# Nanobody mutations at the surface of a pyridoxamine 5'-phosphate oxidase family protein

The target was a pyridoxamine 5'-phosphate oxidase family protein from *Georgenia yuyongxinii*, possibly a single domain of it.

Target sequence: MSIKVEVAELGAAMAEHDFAYLLSPGQERPHVVALVPRLVGGELVLDSPGRSALALAGDHPAVTLVFPPRQASGFTLIVDGVVRAVDAESDSSGVPTLTVVPAHAILHRPAVRTS

Starting nanobody, numbered sequentially along the chain: QVQLVESGGGLVQPGGSLRLSCAASGFTSRLVGRAWFRQAPGKEREGVSWLNILSGSTTYVDSVKDRFTISRHNANNTVYLQMNMLKPEDTAIYYCAAARTLYLGRPPENFDYWGQGTQVTVSS

Computed backbone of the complex, before any changes:
């Protein structure tokens, strides 16, 4: 089951989740790291995503963020986006940072029996 | 603050080679991109080559592909431009540049730091 989330409503959807996995396109398999995205001015700011995610972002800017549900019966928030900027040390946070422009978002739940 | 100093320019005959160096000093740990630009007399400055520090990937303008190679030496924060099979059209002031931020989907001329340039003259 999938429900479209408008980008303008992304903040409300994100408030129902604790963290996300950043999926970066790799050569053979996606690179995956857990982090807590911040929504700033309609963009997703990813602090300290790790060296591999930073290196991949320049050459492969299409990324996905997967926010798992807090409860097994809940929805997963899936956000597709494009990296706009890569900083080795952000002026605002002092740490390496990716800035992602969200393009598409859905709430997804597998068709499984609850209980 | 980052300072960039180019060296290695000079006069060379057509078909010859030169190696330019760009030494970076100061707070270089923030740099994510290094580049070479050139400006020929009466022309606008143009990008020549780009190096993504994080991935190691390189990009070249079509007119220099297979003749020029950008590379780096981590121990001394130096980037090189090996220029082979030089042509009179390559005559220009060559500038190195460095960026703290890679902006994707933008032209690369938005670099934070620039060197003063080194003259390359290719004449018969």
């Amino acid at each position: 089951m999938s429900i479209k989330v408008e980008v303008a409503e992304l903040g409300a959807a994100m408030a129902e989740h604790d963290f996300a996995y950043l999926l970066s396109p790799g050569q053979e398999r996606p690179h995956v790291v857990a982090l807590v995205p911040r929504l700033v001015g309609g963009e997703l700011v990813l602090d300290s995503p790790g060296r591999s995610a930073l290196a991949l972002a320049g050459d492969h800017p299409a990324v996905t963020l997967v926010f798992p549900p807090r409860q097994a019966s809940g929805f997963t928030l899936i956000v597709d986006g494009v990296v706009r900027a890569v900083d080795a040390e952000s002026d605002s946070s002092g740490v390496p940072t990716l800035t992602v422009v969200p393009a598409h978002a859905i709430l997804h739940r597998p068709a499984v029996r609850t209980s | 603050q980052v300072q960039l100093v180019e060296s290695g320019g000079g006069l060379v005959q057509p078909g010859g080679s030169l190696r330019l160096s760009c030494a970076a000093s100061g707070f270089t740990s923030r740099l994510v991109g290094r580049a070479w630009f050139r400006q020929a007399p009466g022309k606008e400055r143009e990008g020549v080559s780009w190096l993504n520090i994080l991935s190691g990937s390189t990009t070249y303008v079509d007119s220099v592909k297979d003749r020029f190679t950008i590379s780096r030496h981590n121990a001394n924060n130096t980037v090189y431009l090996q220029m082979n099979m030089l042509k009179p059209e390559d005559t220009a002031i060559y500038y190195c540049a460095a960026a703290r931020t890679l902006y994707l989907g933008r032209p690369p001329e938005n670099f934070d730091y620039w060197g003063q340039g080194t003259q390359v003259t290719v004449s018969s």

All structures, and all judgements of whether binding rose or fell, were computed rather than measured.

## CDR2, CDR3 and the target's helix and strand

The first step combined L54N and S55L in CDR2. Binder Leu54 had rested against target Leu54 and Ala55, while binder Ser55 touched Ala55 and hydrogen-bonded to target Asp59. The pair was predicted to be strongly destabilizing for binding and was discarded. No reliable pose emerged, but exchanging the polar and nonpolar positions plausibly cost both the packing and the hydrogen bond.

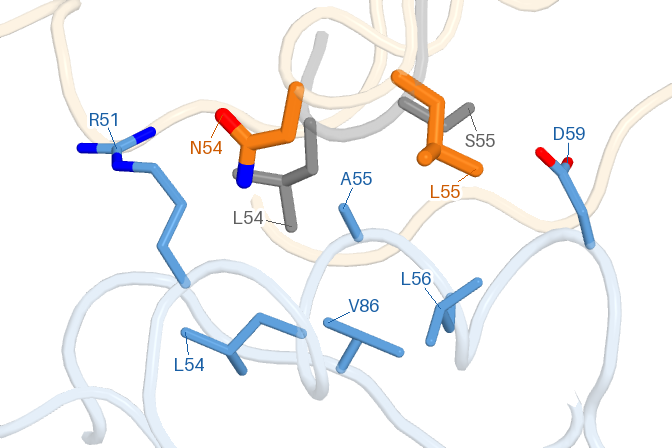
L54N and S55L laid onto the earlier pose near target Leu54, Ala55 and Asp59, with old side chains gray, new ones orange and target residues blue. Here and below, any dashes link polar atoms that lie close in one sampled model; only those that persist from model to model count as bonds in the text.

L104I and P107A followed in CDR3. Binder Leu104 had contacted target Gly58, Pro61 and Val83 and formed a backbone hydrogen bond with target Arg84; binder Pro107 had no stable contact. According to the model, the mutations probably raised affinity, and the variant became the parent sequence. Ile104 kept the backbone bond and packed against Gly58, Pro61 and Arg84, while Ala107 stayed clear. Either a better fit or altered loop flexibility could have been responsible.

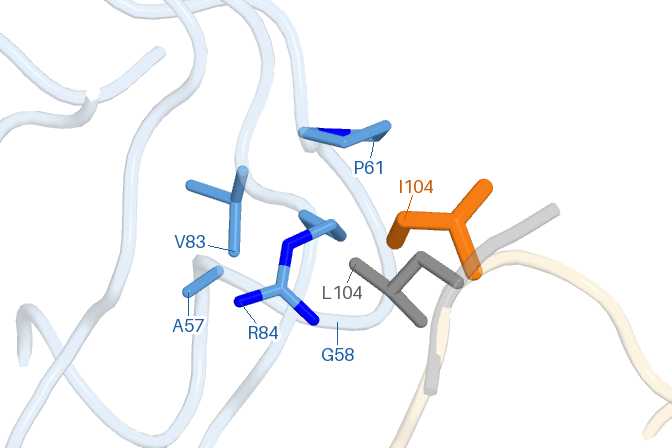
L104I beside target Gly58, Pro61, Val83 and Arg84.

Next came R100E and L102G. Binder Arg100 had formed a salt bridge with target Asp91, and binder Leu102 had paired its backbone with target Val86. The variant fell far below the parent sequence in the prediction and was dropped. It could not be placed with confidence. Glutamate may have been repelled by the acidic target loop, and glycine may have loosened the backbone pairing.

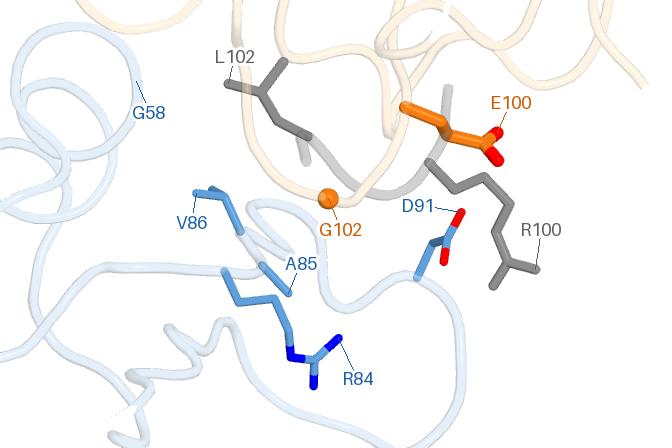
R100E and L102G near target Val86 and Asp91.

G33A and R106K altered two binder residues that lacked persistent target contacts. With them in place, the binder was predicted to outperform the parent sequence, and both were retained. Neither new residue engaged the target, so the contacts did not explain the gain.

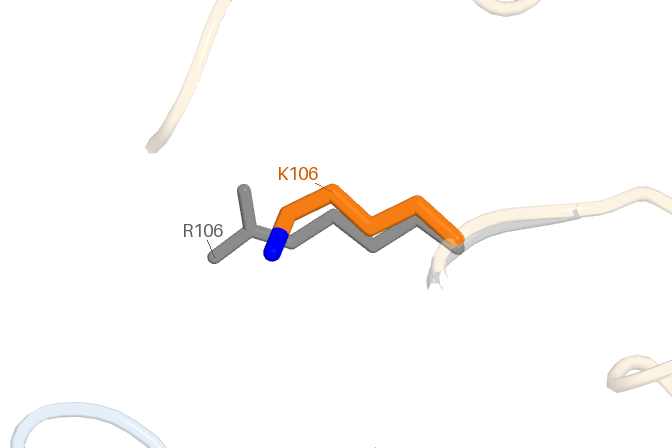
R106K, with no target residue close enough to be drawn.

## Contacts around target Ala85 and Asp87

The following step paired V32S with T101I. Binder Val32 had touched target Ala88, and binder Thr101 had lain against target Ala85 and Asp87, hydrogen-bonding to the latter. The change seemed to hurt modelled binding and was not kept. Ser32 bonded to the Ala88 backbone, while Ile101 preserved the packing without the hydrogen bond. Binder Arg100 gained bonds to target Asp87 and the Glu89 backbone, but binder Arg30 lost its salt bridge to Glu89 and the two Leu54 residues separated. These losses may have outweighed the gains.

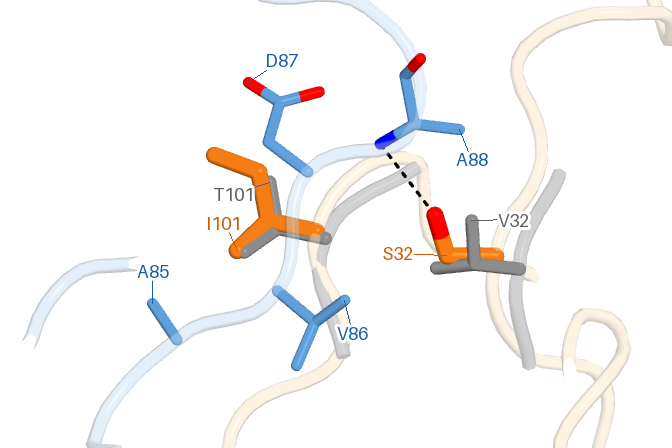
V32S and T101I beside target Ala85, Asp87 and Ala88.

N52E, S55P and L102N were then introduced together. Binder Asn52 and Ser55 had both hydrogen-bonded to target Asp59, with Ser55 also touching Ala55, while binder Leu102 packed and paired with target Val86. Predicted binding was sharply reduced, and the parent sequence stood. No dependable pose was found. Glutamate and proline cannot normally donate side-chain hydrogen bonds to a carboxylate, and asparagine was probably a poor partner for valine.

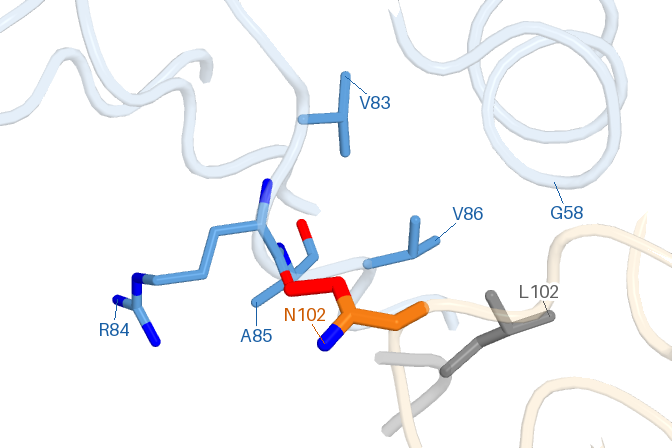
L102N near target Arg84, Ala85 and Val86.

R100V and I104V replaced the binder arginine bridged to target Asp91 and the isoleucine lying against target Gly58, Pro61 and Arg84. The combination was computed to be destabilizing and was set aside. Val100 only grazed target residues 86 to 88, and binder Arg30 lost its bridge to target Glu89. Val104 kept the backbone bond to Arg84 but packed against Pro61 alone. Weaker charge pairing and thinner packing were both plausible causes.

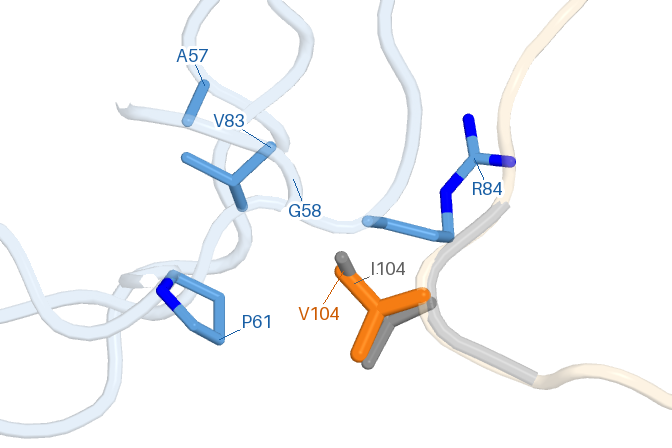
I104V beside target Gly58, Pro61 and Arg84.

L54F and T101R enlarged the binder residues that had contacted target Leu54 and Ala55, and target Ala85 and Asp87, respectively. The model indicated that affinity probably fell steeply, so neither was adopted. Phe54 nevertheless reached additionally to target Val86 and Ala88, and Arg101 formed a salt bridge with target Asp87 and a hydrogen bond with target Thr99. However, Arg101 left Ala85 and approached target Arg84, where repulsion may have offset the added contacts.

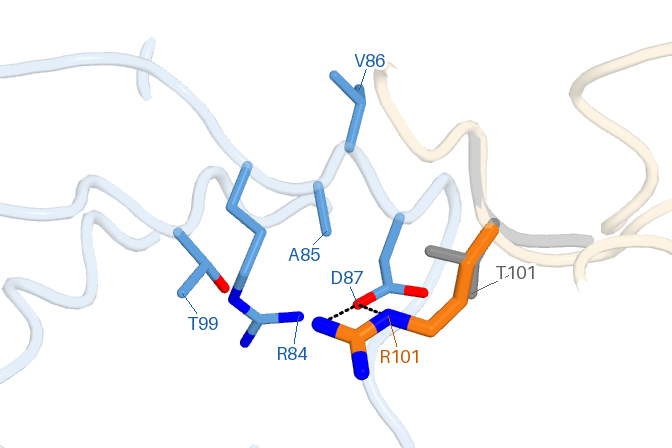
T101R among target Arg84, Asp87 and Thr99.

Another step combined L54Y, Y103E and I104V. Binder Leu54 had touched target Leu54 and Ala55, Tyr103 had covered target Ala85, and Ile104 had met target Gly58, Pro61 and Arg84. The variant was predicted to trail the parent sequence by a wide margin and was rejected. Without a trustworthy pose the cause remained uncertain, although the two CDR3 mutations both reduced the nonpolar surface available for packing.

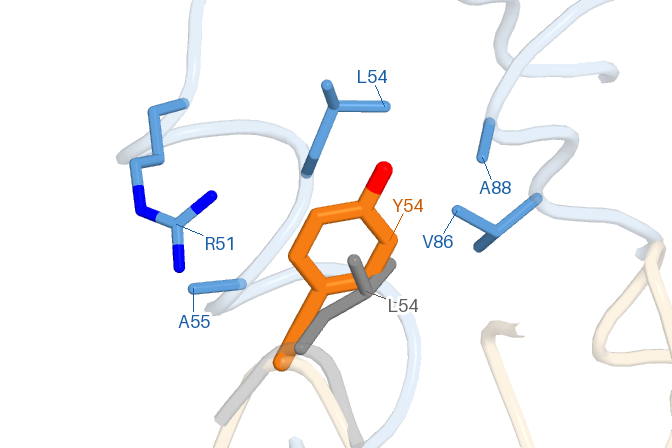
L54Y near target Leu54, Ala55, Val86 and Ala88.

S57T and T101D changed two hydrogen-bonding residues: binder Ser57 had bonded to target Asp59, and binder Thr101 to target Asp87 while also touching Ala85. With these mutations, the binder performed far worse in the model, and the parent sequence was kept. No convincing complex was obtained. Threonine retained a hydroxyl at 57, so an aspartate facing Asp87 was the likelier problem, though it was not tested alone.

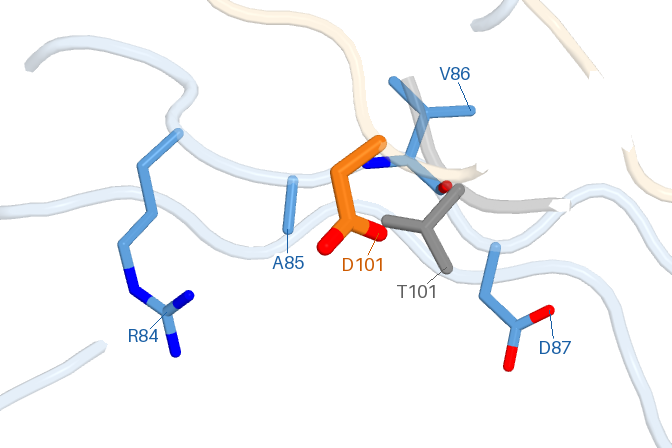
T101D near target Ala85 and Asp87.

## The acidic loop and the Pro61 patch

R30K was made together with G105D. Binder Arg30 had formed salt bridges with target Glu89 and Asp91, also packing against Glu89 and bonding to its backbone; binder Gly105 had no regular partner. The change appeared to help predicted binding and was carried forward. Lys30 kept only the packing and salt bridge with Glu89, and Asp105 made no lasting contact. The improvement was not evident from these contacts.

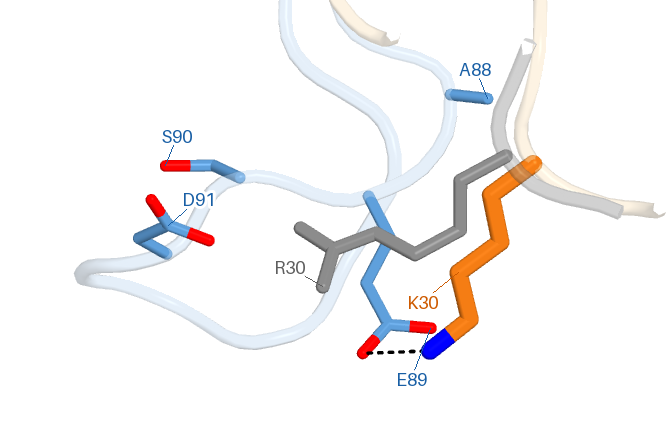
R30K beside target Glu89 and Asp91.

V32S was next paired with L54K, at binder positions that had touched target Ala88 and target Leu54, respectively. Computed binding was greatly reduced, and the variant was abandoned. Ser32 again bonded to the Ala88 backbone, Lys54 still touched target Leu54, and binder Lys30 gained a bridge to target Asp91. Binder Asn52 and Ser55, however, both lost their hydrogen bonds to target Asp59, which suggested that disturbing CDR2 was costly.

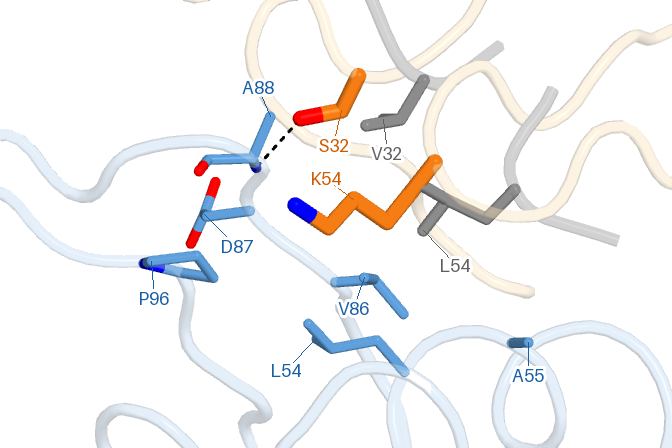
V32S and L54K near target Leu54, Ala55 and Ala88.

I53G, T101I and I104P formed the next step. Binder Ile53 had no steady partner, Thr101 had contacted target Ala85 and hydrogen-bonded to Asp87, and Ile104 had touched target Gly58, Pro61 and Arg84, bonding to the Arg84 backbone. The set was predicted to stabilize binding and became the parent sequence. Gly53 made no contact, and Ile101 packed against Ala85 and Asp87. Pro104 lay against target Pro61, Val83 and Arg84 without the backbone bond. Binder Val32 lost target Ala88, and the two Leu54 residues parted. Proline may have stiffened CDR3 in a suitable shape, but no mutation could be credited individually.

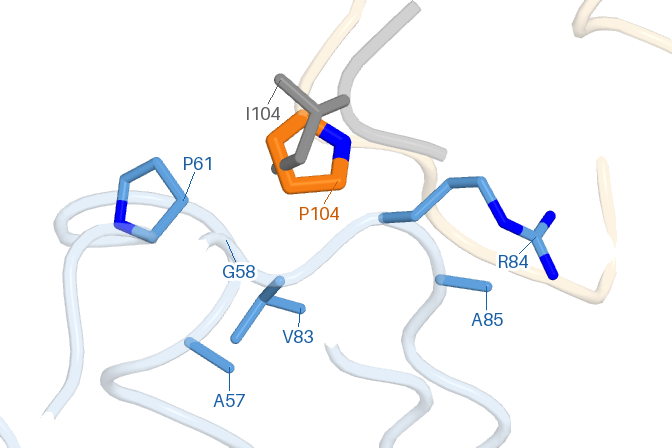
I104P beside target Pro61, Val83 and Arg84.

## The strand at target Ala85 and the adjoining helix

R100H and Y103D were then tested. Binder Arg100 by now bridged to target Asp87 and bonded to the Glu89 backbone, while Tyr103 covered target Ala85. The model suggested a large drop in affinity, and the mutations were discarded. The pose was unresolved. Histidine, shorter and mostly neutral, probably could not replace arginine, and aspartate offered little cover for alanine.

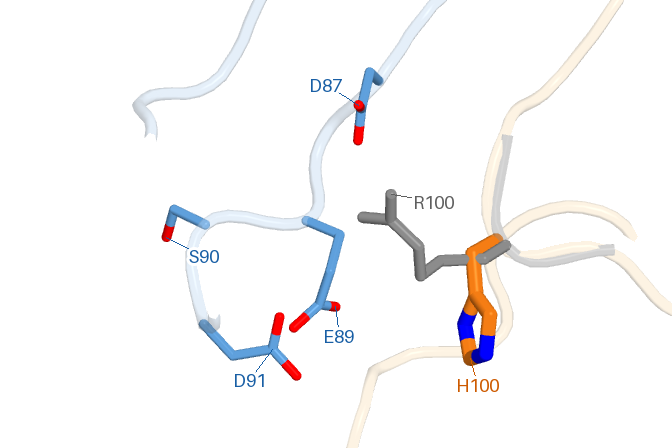
R100H near target Asp87, Glu89 and Asp91.

Y103L, D105G and N110D altered the binder tyrosine on target Ala85 and two residues without sustained contacts. The variant stood well below the parent sequence in the prediction and was not pursued. Leu103 still touched Ala85, positions 105 and 110 remained unengaged, and the two Leu54 residues met again. Binder Pro104 lost target Pro61 and Val83, suggesting an unfavorable shift of CDR3.

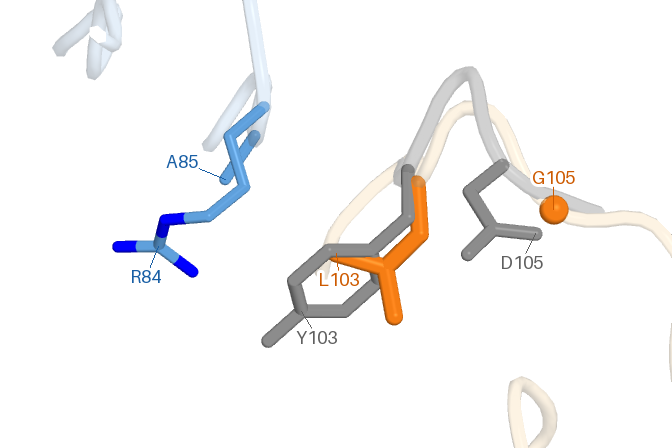
Y103L and D105G near target Arg84 and Ala85.

N52Y and L54I replaced the binder asparagine bonded to target Asp59 and the leucine now resting on target Ala88. With both present, the binder was predicted to fall far short of the parent sequence, which was retained. Tyr52 packed against target Ala55, Gly58 and Asp59 and bonded to the target Leu54 backbone. Ile54 touched target Leu54 and Ala55 and made a backbone hydrogen bond to target Arg51. Binder Lys30, Val32 and Leu102 also gained contacts. These additions apparently did not compensate, perhaps because position 52 no longer bonded to Asp59.

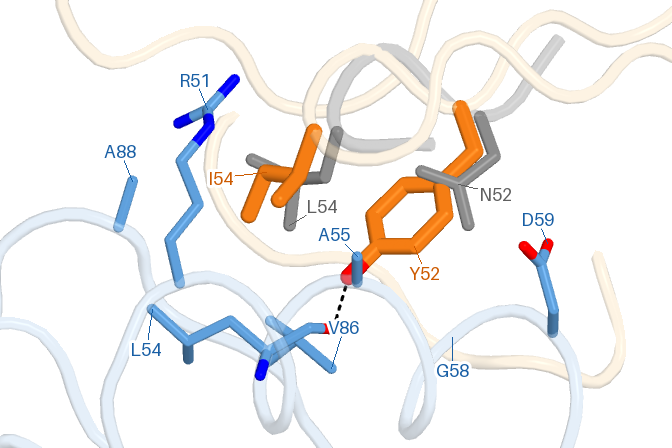
N52Y and L54I near target Arg51, Leu54, Ala55 and Asp59.

I101V and Y103R changed two binder residues lying on target Ala85, the former also touching Asp87. The change seemed to weaken modelled binding and was left out. Both new residues preserved those contacts, while binder Leu54 gained target Leu54 and Val86, and Pro104 gained target Gly58. Arg103, however, sat close to target Arg84, making repulsion a plausible explanation.

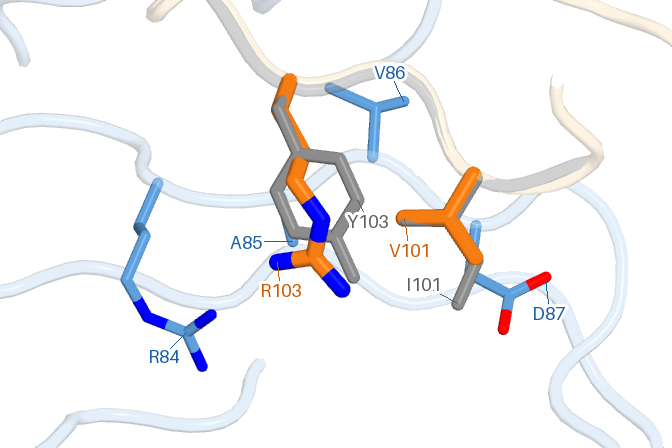
I101V and Y103R beside target Arg84, Ala85 and Asp87.

L102F and Y103D replaced the binder leucine packed and paired with target Val86 and the tyrosine over target Ala85. Predicted binding was much reduced, leaving the parent sequence unchanged. Phe102 kept both Val86 interactions and added target Gly58, and binder Val32, Asn52 and Leu54 gained contacts. Asp103 left Ala85 and merely brushed target Arg84, so lost packing at 103 was the likelier cause.

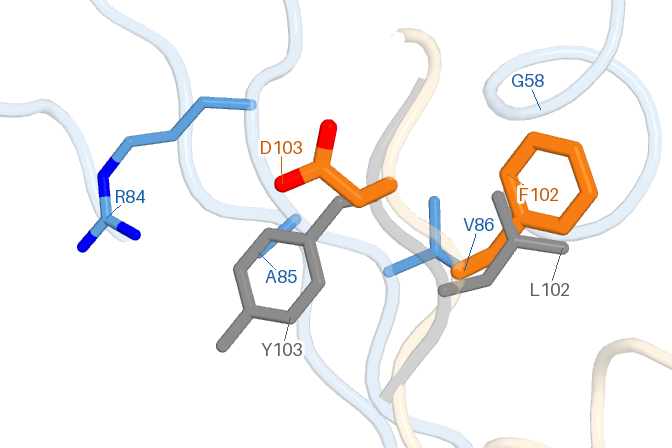
L102F and Y103D near target Gly58, Arg84, Ala85 and Val86.

## What the predictions favor at this surface

The best design carried R30K, G33A, I53G, T101I, L104P, G105D, R106K and P107A. It was predicted to bind far better than the starting nanobody, with a confidently modelled interface.

Its sequence was: QVQLVESGGGLVQPGGSLRLSCAASGFTSKLVARAWFRQAPGKEREGVSWLNGLSGSTTYVDSVKDRFTISRHNANNTVYLQMNMLKPEDTAIYYCAAARILYPDKAPENFDYWGQGTQVTVSS

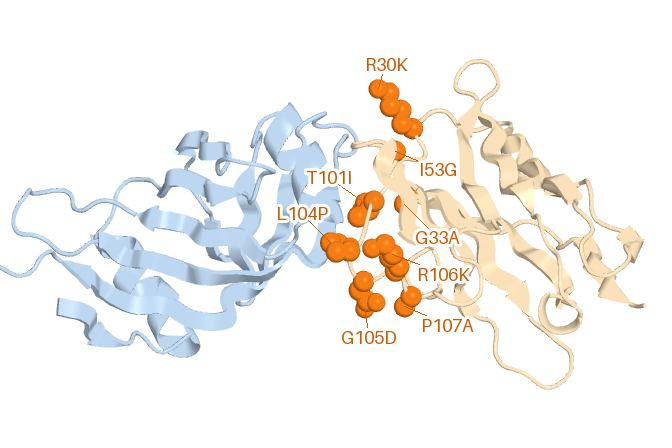
The final complex, with the target pale blue, the binder pale orange and side chains differing from the start as orange spheres.

Because mutations were always combined, preferences at single positions remained inferences. Along the target strand, the predictions favored a largely nonpolar CDR3: Ile101 against Ala85 and Asp87, Leu102 packed and backbone-paired with Val86, Tyr103 over Ala85, and Pro104 against Pro61, Val83 and Arg84. Binder Arg100 supplied the positive charge for target Asp87 and a hydrogen bond to the Glu89 backbone. At the helix, they favored small polar donors, binder Asn52, Ser55 and Ser57, around target Asp59, with binder Leu54 providing nearby packing.

The predictions argued against replacing Arg100, Tyr103 or binder Leu54, as every variant that did so fared worse. They also disfavored losing hydrogen bonds to target Asp59, placing acidic residues opposite target carboxylates, and putting arginine at binder 101 or 103 beside target Arg84. Extra contacts alone did not ensure better predicted binding.